Client: What is the starting design, and how does it sit?

Consultant: It is a minibinder against an auto-transporter adhesin head GIN domain-containing protein from Flavobacteriales.

Target: MRIWFVSLFLLVATFCYSQKSIKKKFRGTYEGEIPSYQVFNGSLPLEIAKTSISVELSKSKISMKIGMLSYEGNLSLSSTETEIIILATIEGLSIPEKITLNKKNKAMIRFGRSPQPNARLTKVKRSKK

Starting binder: SIEELYIELGRAILRLPGSSPEDVIEVLEKLIKAEKGVAKRLLKNFLKKFKKAVKEGKSKEELYKMALFFYALFLALIGKDPNEYLKKAAEAQ

This is the structural model for those sequences.
């Protein structure tokens, strides 16, 4: 009985953390926009214009382009029944990027950090680049 | 301190419409010397683009929007709250 519970626990744990790389069907380019938002210097609102965002997922790396910023990160993957959860670690930065990818429709959410809003991205079909 | 430099950058950006873009460049250069890794590279990249925009004769409004956009986006990336830094920048003279 204990051996079976240990085996079941290992199976569940392996399933939750088994993805070391992104499956081929999810690789590619995702595009969307970060909506416009406000920052404040005390009480005075300052507008940050909406910005294009592009995320490129490969087997084990992520490339990010947000306006004039371009950077790459390494992937740490986990998943639920419905989503792939991506933590992209960027060398030299302490806070990873958080991205979720819906397994069914491939809708991507890149989580912003307050006050920056979340971005919704969609997969671009048959990227030639 | 590097924290004071980030506040100084915010101040230079907020003052840009009535001042000189060279003030922003000066603080960016100080930050680049103090920073490391990806943060340093991204600051260098922005400095290059900002200097180009200045030489191309972009308006101070365009330069202000460009710098404010970078500041908010970059601070969020490195884990700093742009609202807190802009508040401190506005309070400093």
């Amino acid at each position: 009985m204990r051996i079976w519970f240990v085996s079941l626990f290992l199976l569940v744990a392996t399933f939750c953390y088994s993805q070391k790389s992104i499956k081929k069907k999810f690789r590619g380019t995702y595009e969307g926009e970060i909506p416009s938002y406000q920052v404040f210097n005390g009480s005075l609102p300052l507008e940050i214009a909406k910005t294009s965002i592009s995320v490129e997922l490969s087997k084990s790396k992520i490339s990010m382009k947000i306006g004039m910023l371009s950077y790459e990160g390494n992937l740490s993957l986990s998943s639920t029944e419905t989503e792939i959860i991506i933590l992209a670690t960027i060398e030299g930065l302490s806070i990873p990027e958080k991205i979720t990818l819906n397994k069914k429709n491939k809708a991507m959410i890149r989580f912003g950090r307050s006050p920056q809003p979340n971005a919704r991205l969609t997969k671009v079909k048959r990227s030639k680049k | 301190s590097i924290e004071e430099l980030y506040i100084e950058l915010g101040r230079a950006i907020l003052r840009l419409p009535g001042s000189s873009p060279e003030d922003v460049i000066e603080v960016l250069e100080k930050l680049i010397k103090a920073e490391k890794g990806v943060a340093k590279r991204l600051l260098k990249n922005f400095l290059k683009k900002f200097k180009k925009a200045v030489k191309e004769g972009k308006s101070k409004e365009e330069l202000y929007k460009m710098a404010l956009f970078f500041y908010a986006l970059f601070l969020a990336l490195i884990g700093k709250d742009p609202n807190e830094y802009l508040k401190k920048a506005a309070e400093a003279q």

Structures and binding outcomes here are all computed predictions, not measurements. Binder helix 4 lies across the target's hydrophobic I48, M68, L69, Y71 and L93. Helix 3 also meets target M68, while helix 5 covers target V39, N41 and P115.

Client: The first candidate has L77W in helix 4 and P82F in helix 5. How does it fare?

Consultant: The calculation strongly disfavors it. W77 keeps leucine's contacts with target Y71 and L93 and adds hydrogen bonds, and F82 reaches target I48. But binder R41 loses its hydrogen bond to target S70, so the bulky rings may unsettle neighboring contacts.

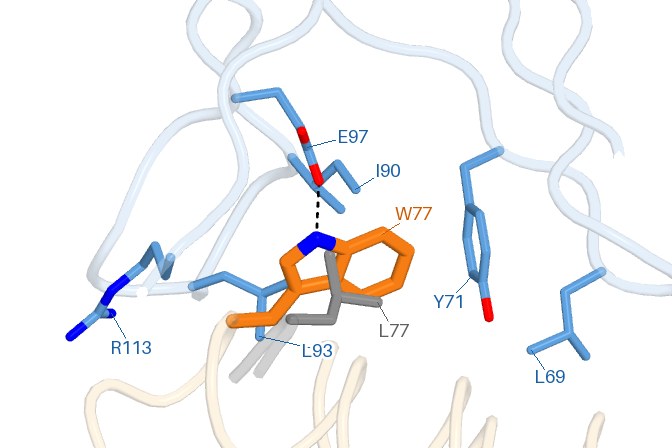
L77W near target Y71, L93 and E97, with the old side chain gray, the new one orange and target residues blue. In every panel, a dashed line is a polar contact in that particular model; some don't hold up in repeat predictions, and the text doesn't count them.

Client: What about F46W in helix 3, with L77A?

Consultant: Predicted binding is greatly reduced, and no reliable pose emerges. F46 originally rests against target M68. Enlarging it may crowd that spot, while alanine probably leaves a gap beside target Y71 and L93.

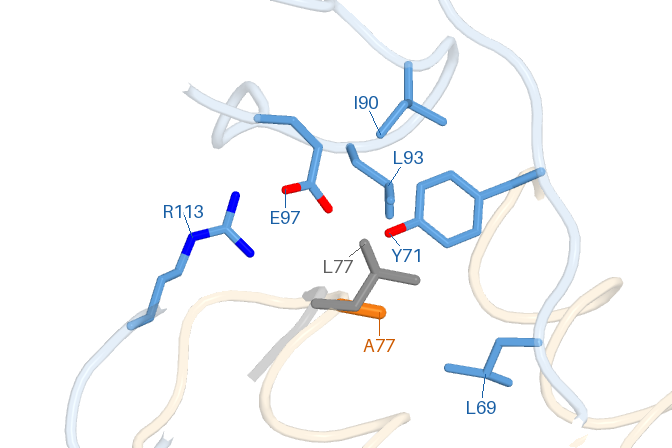
L77A, overlaid on the earlier pose, near target Y71 and L93.

Client: And K49Y in helix 3 with A72Y in helix 4?

Consultant: These are predicted to impair binding. Y49 meets target M68 as lysine does. Y72 extends beyond alanine's partner, target I48, to Y37, V39 and P115, but binder P82 loses those last two, suggesting competition for space.

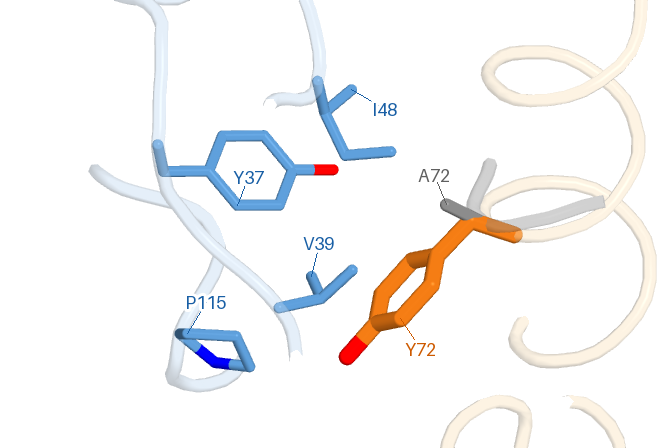
A72Y among target Y37, V39, I48 and P115.

Client: How do A72G and A76E, both in helix 4, do?

Consultant: They are predicted to be very harmful. Glycine, which tends to destabilize helices, only grazes target I48. E76 lies against target R113 and Q116, but loses alanine's backbone hydrogen bond to R113 and forms no salt bridge.

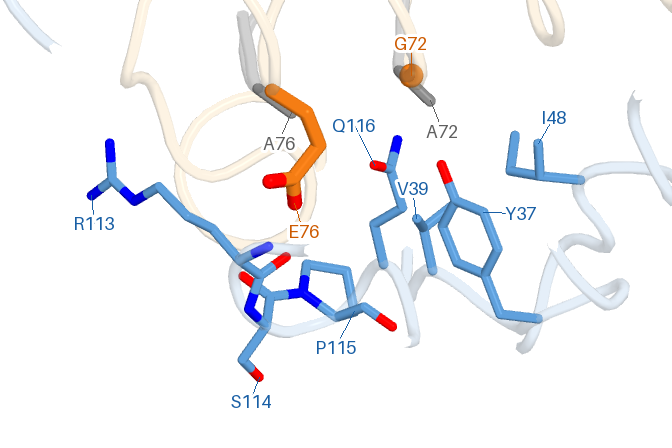
A72G and A76E near target I48, R113 and Q116.

Client: What about K40R in helix 3, with A76I?

Consultant: Predicted binding is improved, making this the running best. I76 keeps the backbone bond to target R113 and also nestles against that residue. Position 40 has no stable target contact before or after, so isoleucine is the likelier contributor, though neither substitution is isolated.

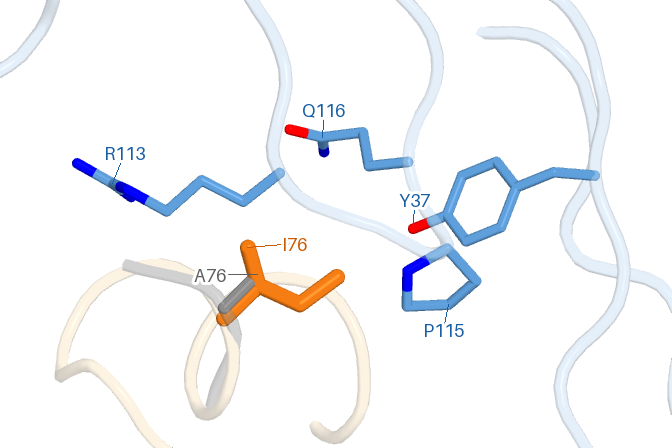
A76I beside target R113, P115 and Q116.

Client: Building on that, K49I with L73I in helix 4?

Consultant: Predicted binding is essentially unchanged, so neither is kept. I73 retains leucine's hydrophobic contacts with target I66 and L69. I49 nearly lets go of target M68, perhaps offset by binder N45 bonding to that residue's backbone.

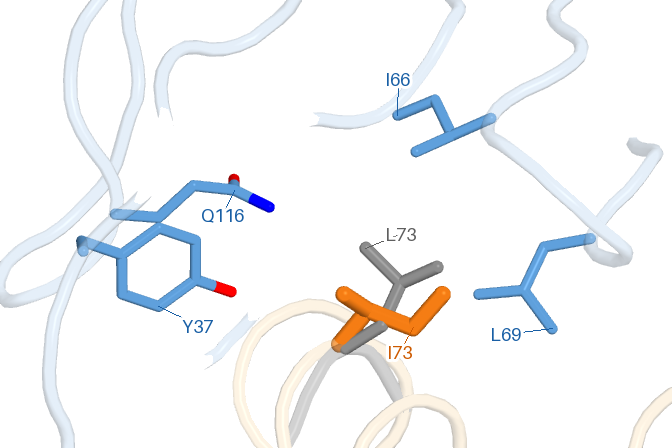
L73I beside target I66 and L69.

Client: What happens with V38E in helix 3 and I76H?

Consultant: The calculation heavily disfavors them. Position 38 moves from target I90 to L93, putting a charge beside a hydrophobic side chain, and binder L77 and I78 lose L93. H76 still touches target R113, but without the backbone bond. Either change could be costly.

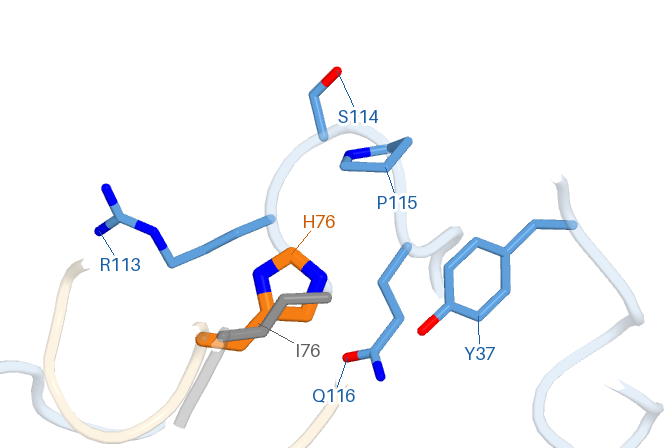
I76H near target R113 and Q116.

Client: And F69L with L73F, both in helix 4?

Consultant: The swap is predicted to be harmless but no real help, and is not adopted. The pose shifts. Position 69 gives up target I48, T51 and M68, while F73 trades target I66 for T51 and keeps target L69, possibly compensating.

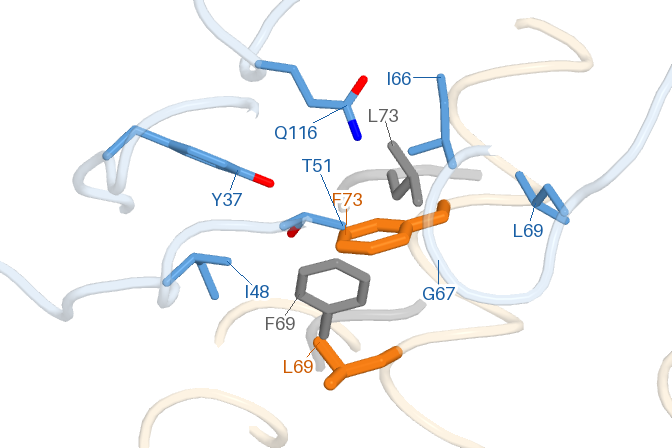
F69L and L73F near target I48, T51, I66 and L69.

Client: How about F70I and L77F on that helix?

Consultant: Predicted binding is sharply reduced. F77 keeps target Y71 and L93 and gains a backbone bond to R113. However, I70 holds target M68 without reaching L69, and binder F46 loses M68. Thinner coverage of that patch may be the cost.

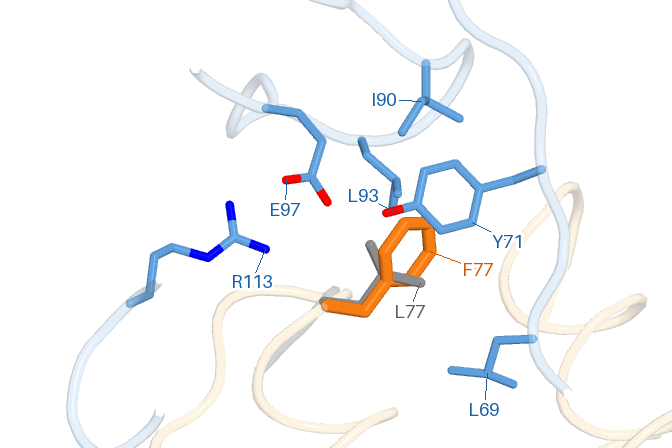
L77F near target Y71, L93 and R113.

Client: What of F46L with L77N?

Consultant: They are predicted to impair binding severely. The smaller L46 of the binder loses target M68. Polar N77 only brushes target Y71, L93 and their neighbors, and probably replaces leucine poorly on this hydrophobic surface.

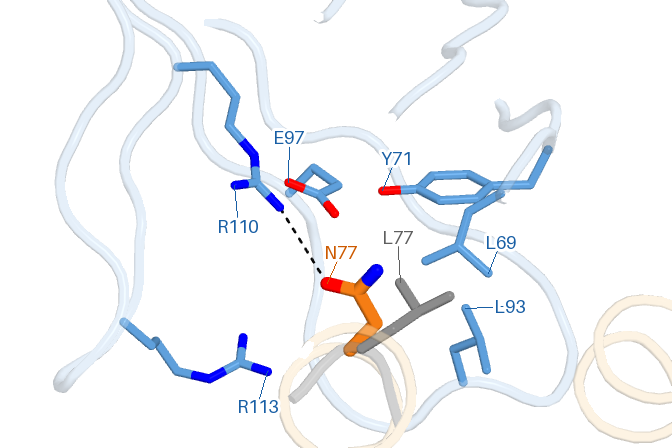
L77N near target Y71, L93 and E97.

Client: And L42T in helix 3, with P82M?

Consultant: This candidate is disfavored by the calculation. Position 42 stays marginal, skimming target L69. M82 keeps target V39 but exchanges P115 for Y37, and binder N83 and K87 lose contacts. Rigid proline may help position helix 5.

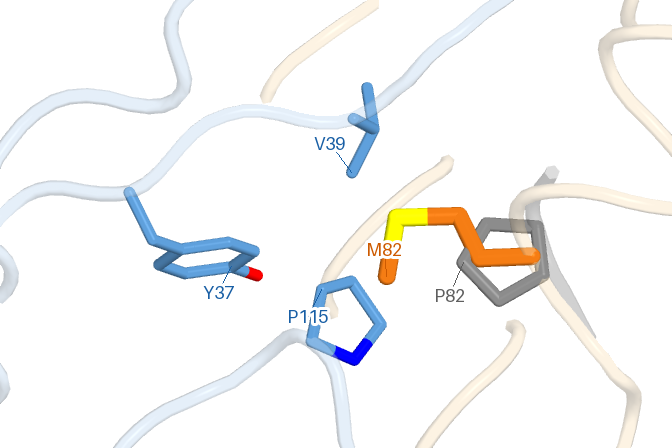
P82M near target Y37, V39 and P115.

Client: Further along helix 5, L86R and K87A?

Consultant: The pair is predicted to be harmful. R86 leaves leucine's partners, target V39 and N41, to touch target L46 and bond to the L44 backbone. A87 loses target G42. The new bond apparently cannot repay those losses.

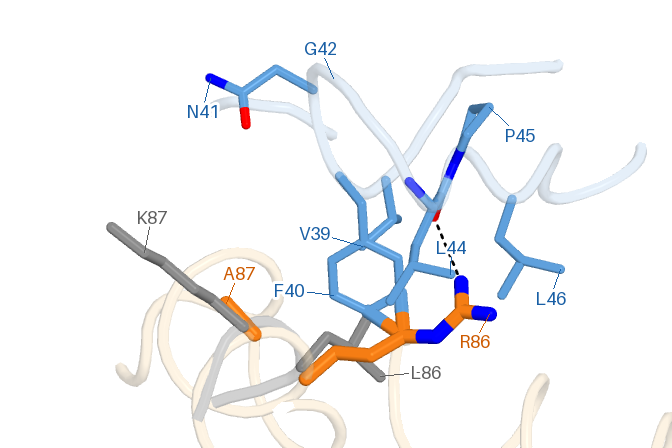
L86R and K87A near target V39, N41, G42, L44 and L46.

Client: What about L68F in helix 4 and N83W in helix 5?

Consultant: Predicted binding is much reduced. F68 retains target L46 and I48. W83 lies against target V39 and F40 but loses asparagine's hydrogen bond to the F40 backbone, which extra hydrophobic area may not replace.

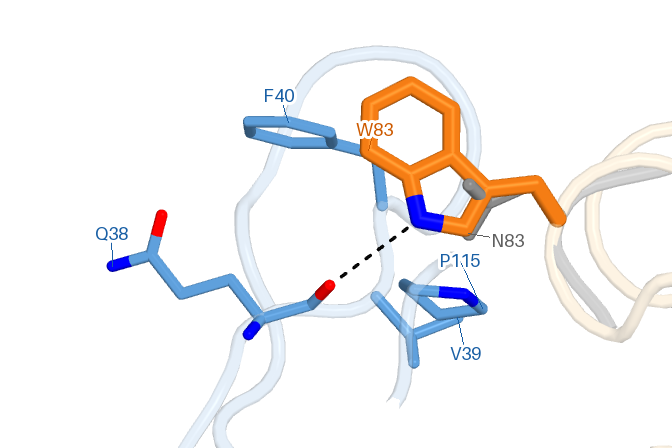
N83W beside target V39 and F40.

Client: How do L42N and A72V fare?

Consultant: The calculation favors them, and this becomes the running best. Where leucine only skims, N42 settles against target L69 and bonds to the S70 backbone. V72 keeps target I48 and adds V39, plausibly filling space without tyrosine's crowding. Either or both may account for the gain.

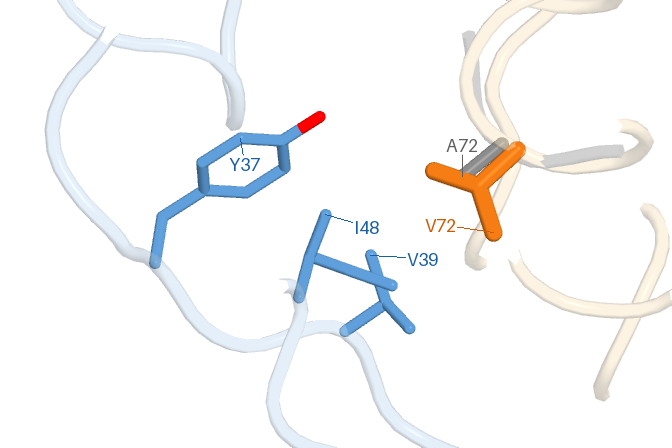
A72V near target Y37, V39 and I48.

Client: From there, N45E in helix 3 and G79S in the loop after helix 4?

Consultant: Predicted binding stays about level, so the running best stands. Position 45 hardly meets target M68 either way. Serine firms up glycine's faint contact with target I95, apparently to little effect.

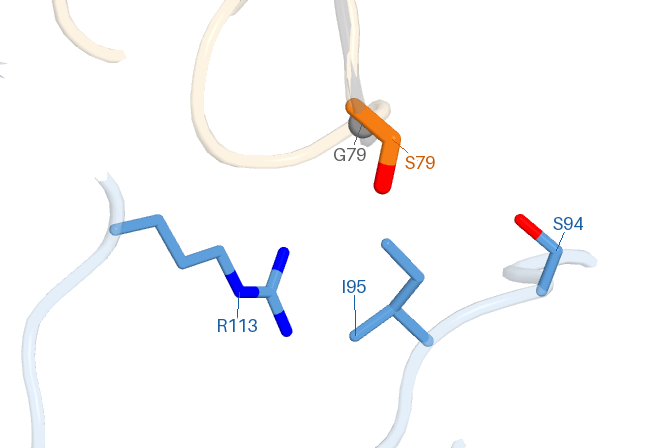
G79S near target S94, I95 and R113.

Client: And F69N with L77F?

Consultant: These are predicted to improve binding and are kept. N69 trades hydrophobic contacts with target I48 and T51 for a hydrogen bond to the A49 backbone. F77 keeps leucine's partners, target L69, Y71 and L93, and the backbone bond to R113. Binder N45 and M66 engage target M68. The earlier L77F setback may therefore reflect F70I or the different background.

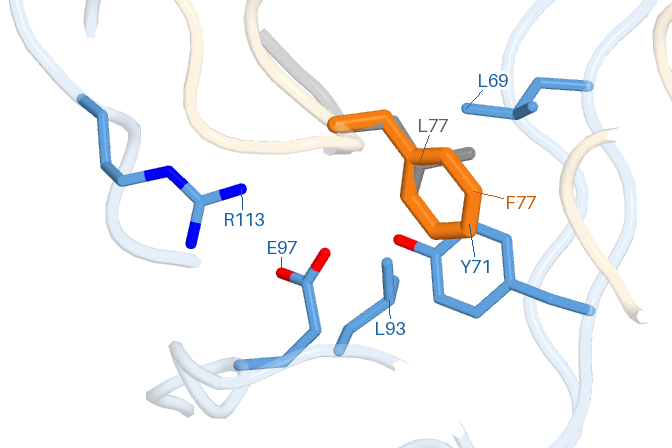
L77F near target L69, Y71, L93 and R113.

Client: Which design is best overall?

Consultant: That one, carrying K40R, L42N, F69N, A72V, A76I and L77F. Its predicted binding is far better than the start's, with a confidently modeled interface.

Final binder: SIEELYIELGRAILRLPGSSPEDVIEVLEKLIKAEKGVARRNLKNFLKKFKKAVKEGKSKEELYKMALNFYVLFLIFIGKDPNEYLKKAAEAQ

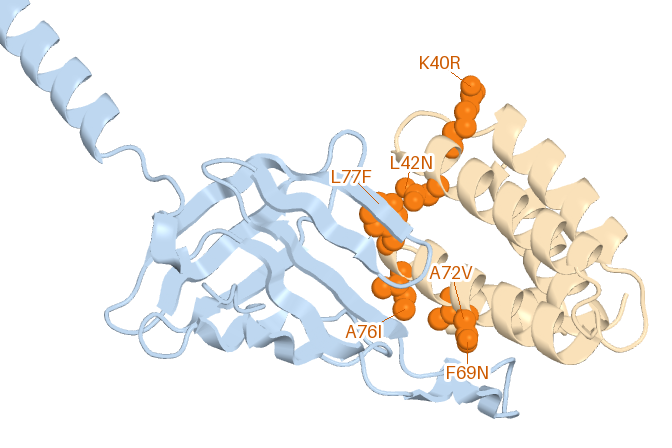
The final complex, with the target pale blue, the binder pale orange and side chains that differ from the start as orange spheres.

Client: So what does this target want from a binder?

Consultant: The predictions favor a hydrophobic center edged with hydrogen bonds to the target backbone, though paired substitutions make each preference an inference. In the center, they favor binder F46 and F70 on target M68, valine at 72 over target V39 and I48, isoleucine at 76 with its backbone bonded to target R113, and leucine or phenylalanine at 77 against target Y71 and L93. Position 73 tolerates several hydrophobic side chains. Binder P82 and L86 cover target V39.

Around the edge, they favor binder R41 and N42 bonding to target S70, N69 to target A49, and N83 to target F40. They argue against glycine or tyrosine at binder position 72, glutamate or histidine at 76, alanine, asparagine or tryptophan at 77, and a charge at 38 or 86.